The site on KlcA, an antirestriction protein from Escherichia coli, poses a problem of mixed chemistry. Exposed leucine, proline and methionine side chains lie among charges of both signs, so a binder must cover a greasy surface while accommodating its polar neighbours.

Target sequence: MNTQDQPVTASLVAEAQRLDFLPTYFGPRLMMRGEALVYAWLRRLCERYNGAYWHYYTLSDGGFYLAPDLAERLEIEVDGNGFRGELSADAAGIVATLFALGQLAAEIAGTDAADALIDRYHFLRGFAAGHPEAAAIYRAID

Starting binder sequence: SKFEKAVEKIKEQLIAKGKETIDELLDKGLTSEELLDKTLVVIFKKAKLFMAKAVKKYNEDARKAQESRLAIAAELVGEVKKYIKEKRS

Folding the sequences together gives this model.
């Protein structure tokens, strides 16, 4: 726990560490479904998304997220809360990761693995508060 | 297509690698859950490397490659679980 209010920083995972990222953060039994859910959520949220290379980010407090390597801003639509807006690829990745974490944790509710995913969700949600697009991110996930 | 045939070969290679990994670890005192976890990490890493090579070789797009890898993932997990059960029954 960071008791000194140090800012949470995001670090891009280097090529040499990419293969360990998903097993570390989703765990071996959930890494494939977790990855699939992140991509499926971005496809659901962004009609024009047609696949991309994805960057992996670790957060200094133990959170993580994935974001597509796309230069254009993405039109995001969230059916459940009515959000429609443009987000950077980085912000869209954060939103997709939060939805994927929430869905996966709900699917396995009541397990220790679900508790770990809930912790990852809250770390990422907290990081999003300092993001330049925080207002849009929080509205998308509301 | 040539990419689709390569994905089928990759799937066969990954199933074989999973069984090989299980055989190598079977008597190391691991629980079935630990054996599953270690085996899944091995085949997951191999899948990403093999799929990346196939994408480059056949100049395939990233979406199709991601879909192909994820489409075979459930079968890979099923085959690994089945093999562990057979060896530990």
């Amino acid at each position: 726990m960071n008791t000194q209010d140090q800012p949470v920083t995001a670090s891009l995972v280097a090529e040499a560490q990419r293969l360990d990222f998903l097993p570390t953060y989703f765990g071996p039994r959930l890494m494939m479904r977790g990855e699939a859910l992140v991509y499926a959520w971005l496809r659901r949220l962004c009609e024009r998304y047609n696949g991309a290379y994805w960057h992996y980010y670790t957060l200094s407090d133990g959170g993580f997220y994935l974001a597509p390597d796309l230069a254009e801003r993405l039109e995001i639509e969230v059916d459940g809360n009515g959000f429609r807006g443009e987000l950077s690829a980085d912000a869209a990745g954060i939103v997709a990761t939060l939805f994927a974490l929430g869905q996966l944790a709900a699917e396995i509710a009541g397990t220790d693995a679900a508790d770990a995913l809930i912790d990852r969700y809250h770390f990422l949600r907290g990081f999003a508060a300092g993001h330049p697009e925080a207002a849009a991110i929080y509205r998308a996930i509301d | 297509s040539k990419f689709e045939k390569a994905v089928e070969k990759i799937k066969e290679q990954l199933i074989a690698k999973g069984k090989e990994t299980i055989d190598e670890l079977l008597d190391k005192g691991l629980t079935s859950e630990e054996l599953l976890d270690k085996t899944l990490v091995v085949i997951f890493k191999k899948a990403k490397l093999f799929m990346a090579k196939a994408v480059k070789k056949y100049n395939e797009d990233a979406r199709k490659a991601q879909e192909s890898r994820l489409a075979i993932a459930a079968e890979l997990v099923g085959e690994v679980k089945k093999y562990i059960k057979e060896k530990r029954s």

The 89-residue minibinder lays its second helix across the target's Leu19, Pro23, Pro28 and Arg29, and its third along Met32, Tyr39 and the loop around Asn50. All structures here are predicted, and the outcomes are computed from their interfaces rather than measured. Each variant is made from, and compared with, the working design, the best so far.

## Positions 33, 37 and 67

Tyrosine in place of the binder's Glu33, isoleucine in place of Asp37 and tryptophan in place of Glu67 are predicted to be very harmful. Glu33 and Asp37, on the second helix, both form salt bridges with the target's Arg29, while Glu67 has no steady partner. Losing those bridges is a plausible cause, but the variant cannot be placed reliably on the target.

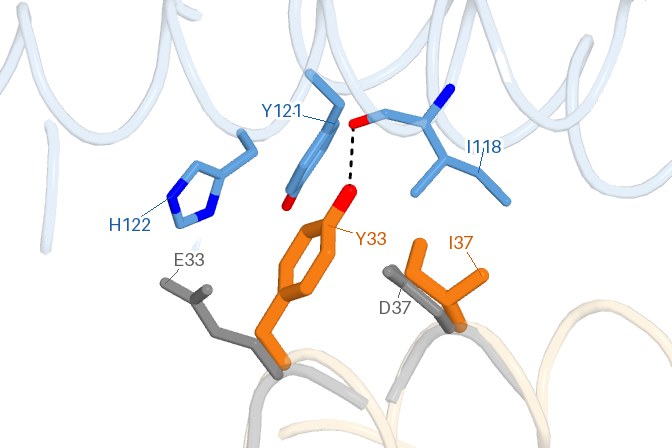
Tyr33 and Ile37 (orange) replace Glu33 and Asp37 (gray), with the old binder laid onto the new pose and target Ile118, Tyr121 and His122 in blue. Each close-up shows one of several predicted models, with close polar atoms joined by dashes; the text counts only contacts that most of the models share.

## Position 77

With isoleucine in place of Val77, on the third helix, the binder is predicted to bind more weakly. Both side chains rest against the target's Met32. The binder's Val41 loses touch with target Pro23, but other contacts form, leaving no clear explanation.

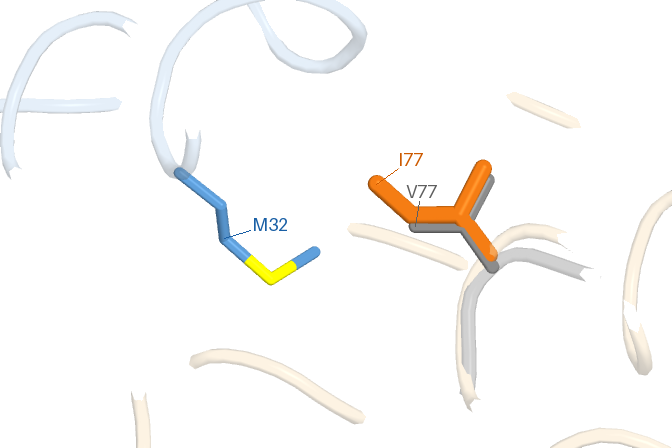
Isoleucine in place of Val77, beside target Met32.

## Position 49

The calculation strongly disfavors tryptophan in place of Leu49. This second-helix leucine meets the target's Leu19, and the much larger indole may not fit there, although the new complex is too uncertain to show this.

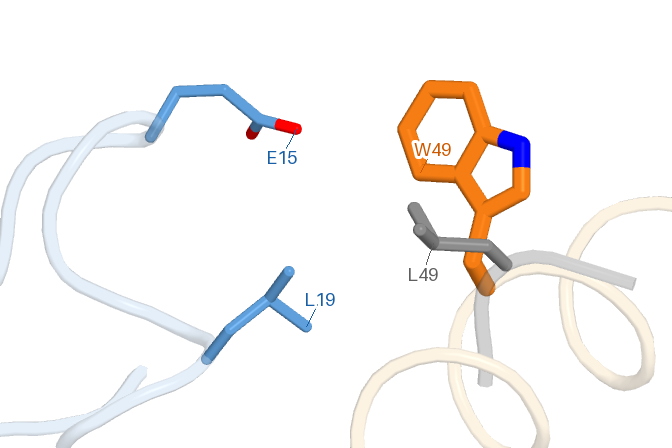
Tryptophan in place of Leu49, with target Glu15 and Leu19.

## Positions 45, 48 and 77

Tryptophan in place of Lys45, valine in place of Lys48 and methionine in place of Val77 give much weaker predicted binding. Residues 45 and 48 still touch the target's Leu19, but their salt bridges to Asp20 and Glu35 vanish, as does the hydrogen bond to Tyr56. Residue 77 leaves target Met32. The lysines' charged tips are probably missed, though no replacement is tested alone.

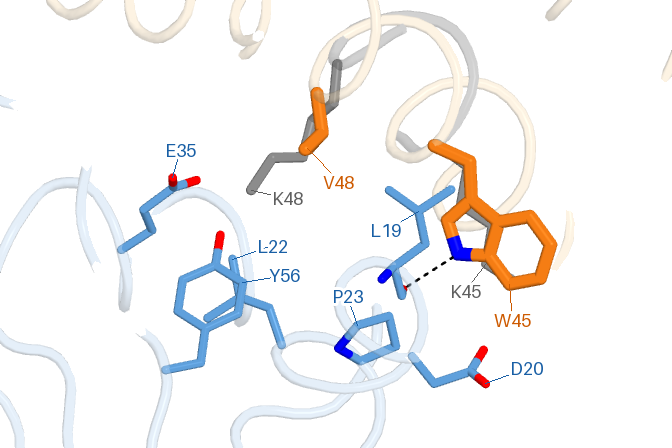
Trp45 and Val48 replace two lysines near target Leu19, Asp20, Glu35 and Tyr56.

## Positions 44, 66 and 87

Leucine in place of Phe44, histidine in place of Gln66 and glutamate in place of Lys87 are heavily disfavored by the calculation. Phe44 nestles among the target's Leu22, Pro23, Met31 and Met32, Gln66 meets its Tyr39 and Ala52, and Lys87 makes no lasting contact. Leucine may underfill the hydrophobic patch, but no dependable model of the complex emerges to confirm it.

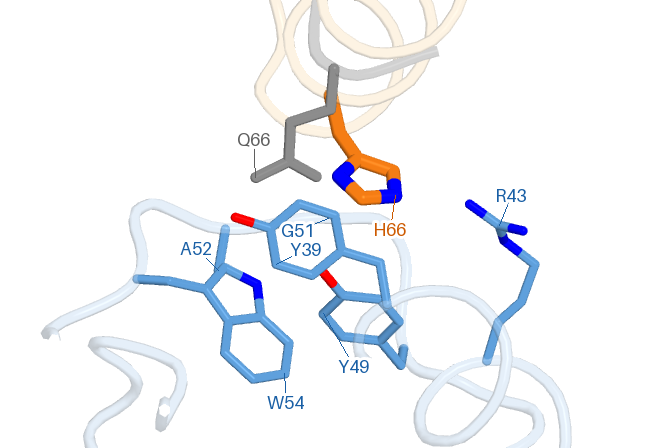
Histidine in place of Gln66, with target Tyr39, Tyr49 and Ala52.

## Position 66

Arginine in place of Gln66 is predicted to be helpful and enters the working design. Like glutamine, it lies against the target's Tyr39 and hydrogen-bonds to the backbone of Ala52. The benefit may be indirect, since the binder's nearby Arg63 gains a hydrogen bond to the backbone of target Asn50.

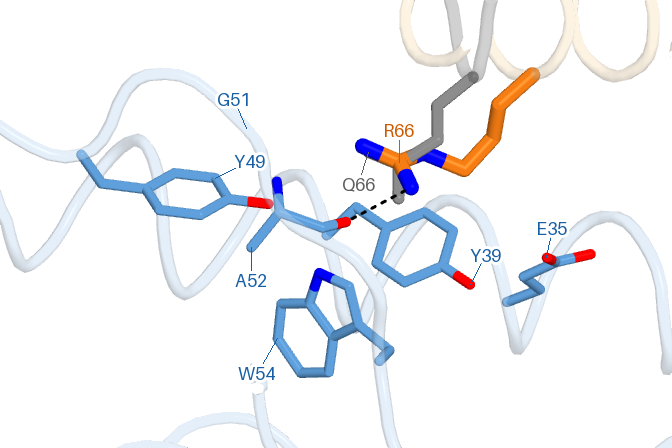
Arginine in place of Gln66, with target Tyr39 and Ala52.

## Positions 33, 62 and 66

With aspartate in place of Glu33, tyrosine in place of Ala62 and glutamine back in place of Arg66, the binder is predicted to bind far more tightly. The shorter Asp33 keeps the salt bridge to target Arg29 and adds close packing and a backbone hydrogen bond. Tyr62, on the third helix, reaches the target's loop residues Ala52 and Tyr53, where alanine makes no steady contact. Either gain could contribute, and all three replacements are carried forward.

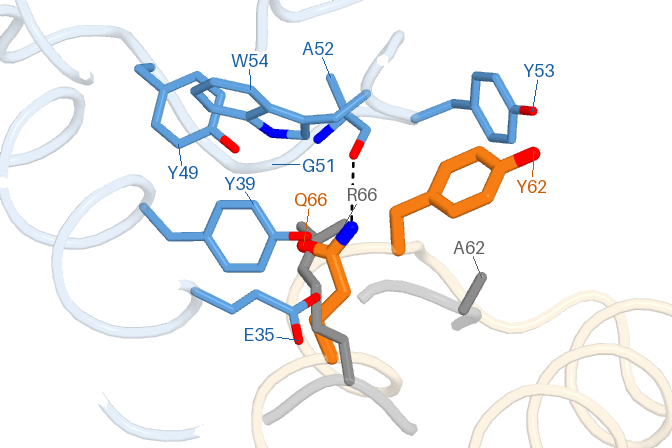
Gln66 and Tyr62 replace arginine and alanine near target Tyr39, Ala52 and Tyr53.

## Positions 49, 69 and 70

Isoleucine in place of Leu49, glutamate in place of Arg69 and glutamine in place of Leu70 are predicted to be harmless, but bring no gain and are not kept. Ile49 retains the contact with target Leu19. Glu69 touches target Met32 but trades a salt bridge with Glu35 for a like-charge encounter. Leu70 spans the target's Met32, Glu35, Ala36 and Tyr39, whereas Gln70 meets only Ala36. The contacts do not explain why these losses cost so little.

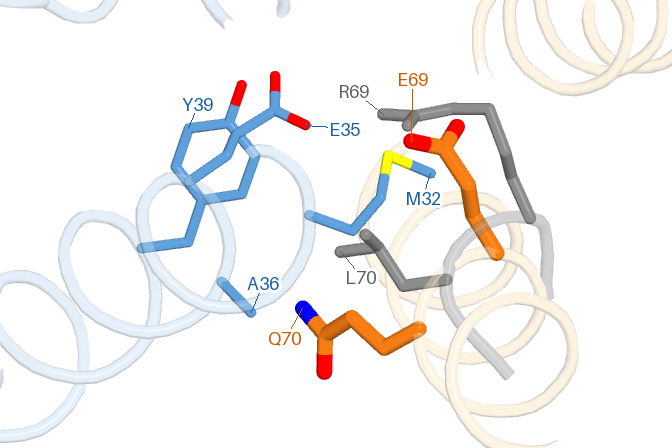
Gln70 and Glu69 replace leucine and arginine near target Met32, Glu35, Ala36 and Tyr39.

## Positions 63, 67 and 69

Glycine in place of Arg63, aspartate in place of Glu67 and glutamate in place of Arg69 are slightly disfavored by the calculation. Glycine gives up the hydrogen bond to target Asn50, and Glu69 again faces the negative Glu35. Partial compensation may come at the target's Arg43, which loses a positive neighbour and gains a salt bridge from Asp67.

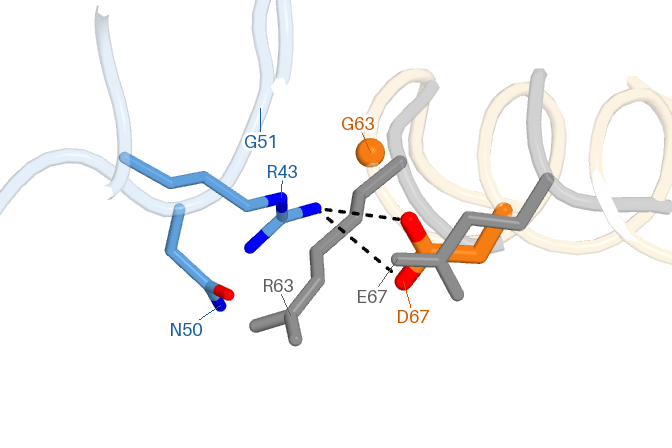
Gly63 and Asp67 replace arginine and glutamate near target Arg43, Asn50 and Gly51.

## Position 77 again

Alanine in place of Val77 leaves predicted binding about the same, and valine stays. The small methyl group only grazes the target's Met32, which suggests that packing from this position contributes little.

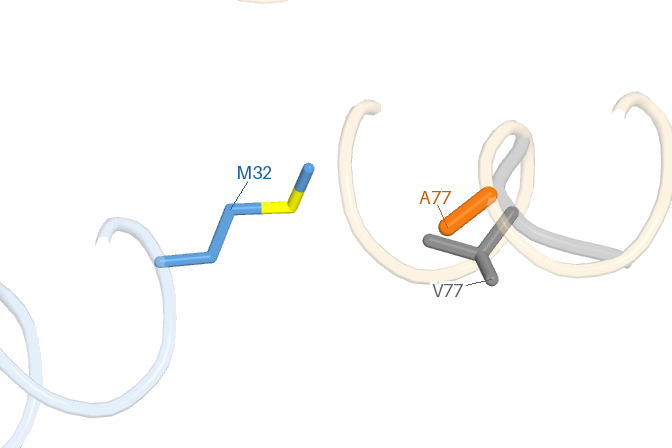
Alanine in place of Val77, beside target Met32.

## Positions 44, 46 and 62

Tyrosine in place of Phe44, methionine in place of Lys46 and proline in place of Tyr62 are predicted to be harmful. The ring at 44 loses the target's Met32, perhaps because its hydroxyl suits the nonpolar patch poorly. Proline abandons target Ala52 and Tyr53, and residue 46 has no steady partner in either form. Either change to an aromatic residue could be responsible.

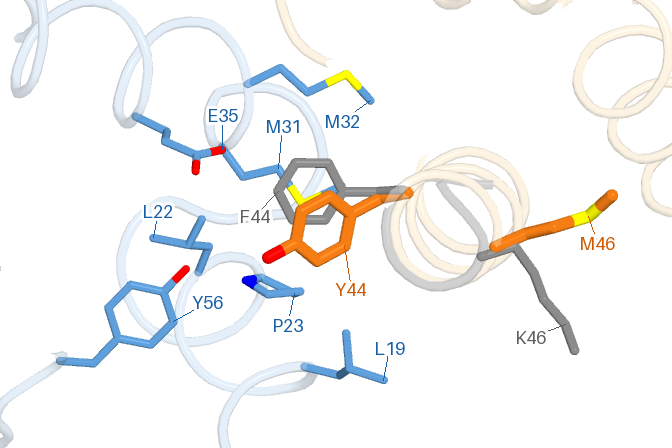
Tyr44 and Met46 replace phenylalanine and lysine, with target Leu22, Pro23, Met31 and Met32.

## Positions 49, 70 and 73

Isoleucine in place of Leu49, glutamine in place of Leu70 and leucine in place of Ala73 are slightly favored by the calculation, and all join the working design. As before, Ile49 meets target Leu19 and Gln70 only Ala36. Leu73, like alanine, touches target Met32 but offers it more nonpolar surface. This may supply the gain, although no variant isolates it.

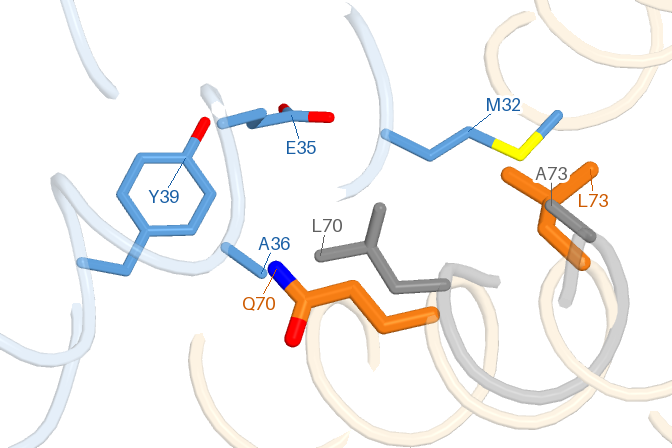
Gln70 and Leu73 replace leucine and alanine near target Met32 and Ala36.

## Positions 4, 61 and 67

Aspartate in place of Glu4, proline in place of Asp61 and aspartate in place of Glu67 are predicted to be neutral and are not retained. Residue 4, in the first helix, and residue 61, in a loop, make no lasting target contact. Asp67 again forms a salt bridge with target Arg43, whose value may be offset by the cost of shedding water.

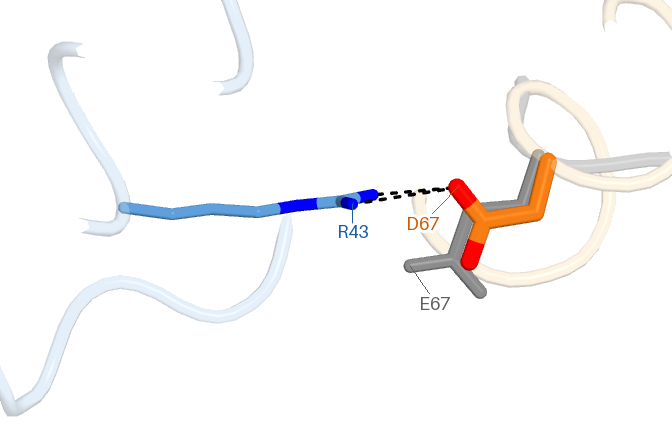
Aspartate in place of Glu67, beside target Arg43.

## Position 66 again

With arginine in place of Gln66, the working design is now predicted to bind more weakly. Arginine still lies on the target's Tyr39, but its hydrogen bond goes to Tyr49 instead of the Ala52 backbone, and the binder's Arg63 loses its packing against target Asn50. The same replacement is favored in the starting design, so newer neighbours such as Tyr62 or Gln70 may alter how it settles.

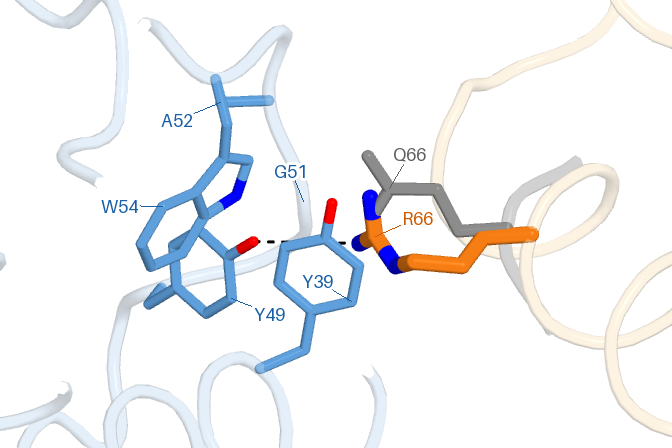
Arginine in place of Gln66, with target Tyr39, Tyr49 and Ala52.

## Position 40

The calculation is essentially indifferent to isoleucine in place of Leu40, and leucine stays. From the second helix, both isomers reach the target's Met32, which apparently accepts either branching pattern.

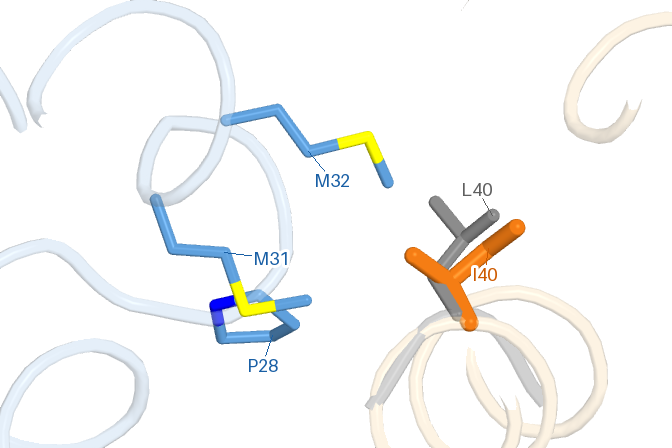
Isoleucine in place of Leu40, with target Pro28, Met31 and Met32.

## What the site asks of a binder

The best design of the series differs from the start by Asp33, Ile49, Tyr62, Gln70 and Leu73. It is predicted to bind far more tightly, with a confidently modelled interface.

Its sequence: SKFEKAVEKIKEQLIAKGKETIDELLDKGLTSDELLDKTLVVIFKKAKIFMAKAVKKYNEDYRKAQESRQAILAELVGEVKKYIKEKRS

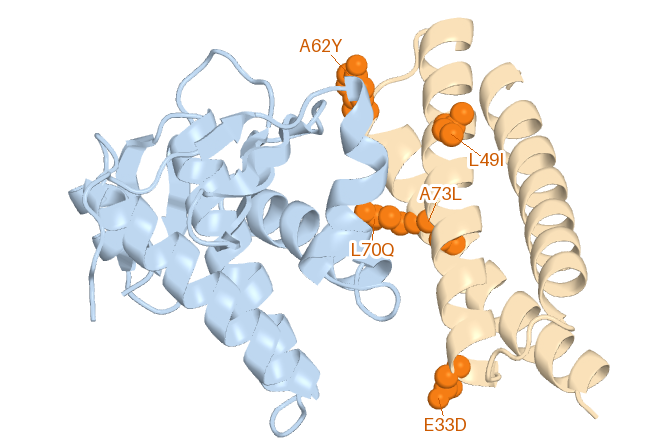
The whole final complex, with the target pale blue, the binder pale orange and side chains that differ from the start as orange spheres.

On the binder's second helix, the predictions favor a hydrophobic centre flanked by complementary charges. Phe44 and Val41 cover the target's patch around Pro23 and Met31, and leucine or isoleucine serves at 40 and 49. Acids at 33 and 37 pair with target Arg29, and lysines at 45 and 48 with Asp20 and Glu35.

On the third helix, they favor tyrosine at 62 against the target's Ala52 and Tyr53, accompanied by glutamine at 66 and perhaps leucine at 73 over Met32. Positions 67, 69 and 70 appear more tolerant, and 77 accepts valine or alanine.

The calculation disfavors tryptophan at 49 and isoleucine at 77, and its verdict on arginine at 66 depends on the surrounding sequence. Variants that strip the paired acids or lysines, or replace Phe44, are also disfavored, though that evidence, like the support for Tyr62, comes from replacements made in groups.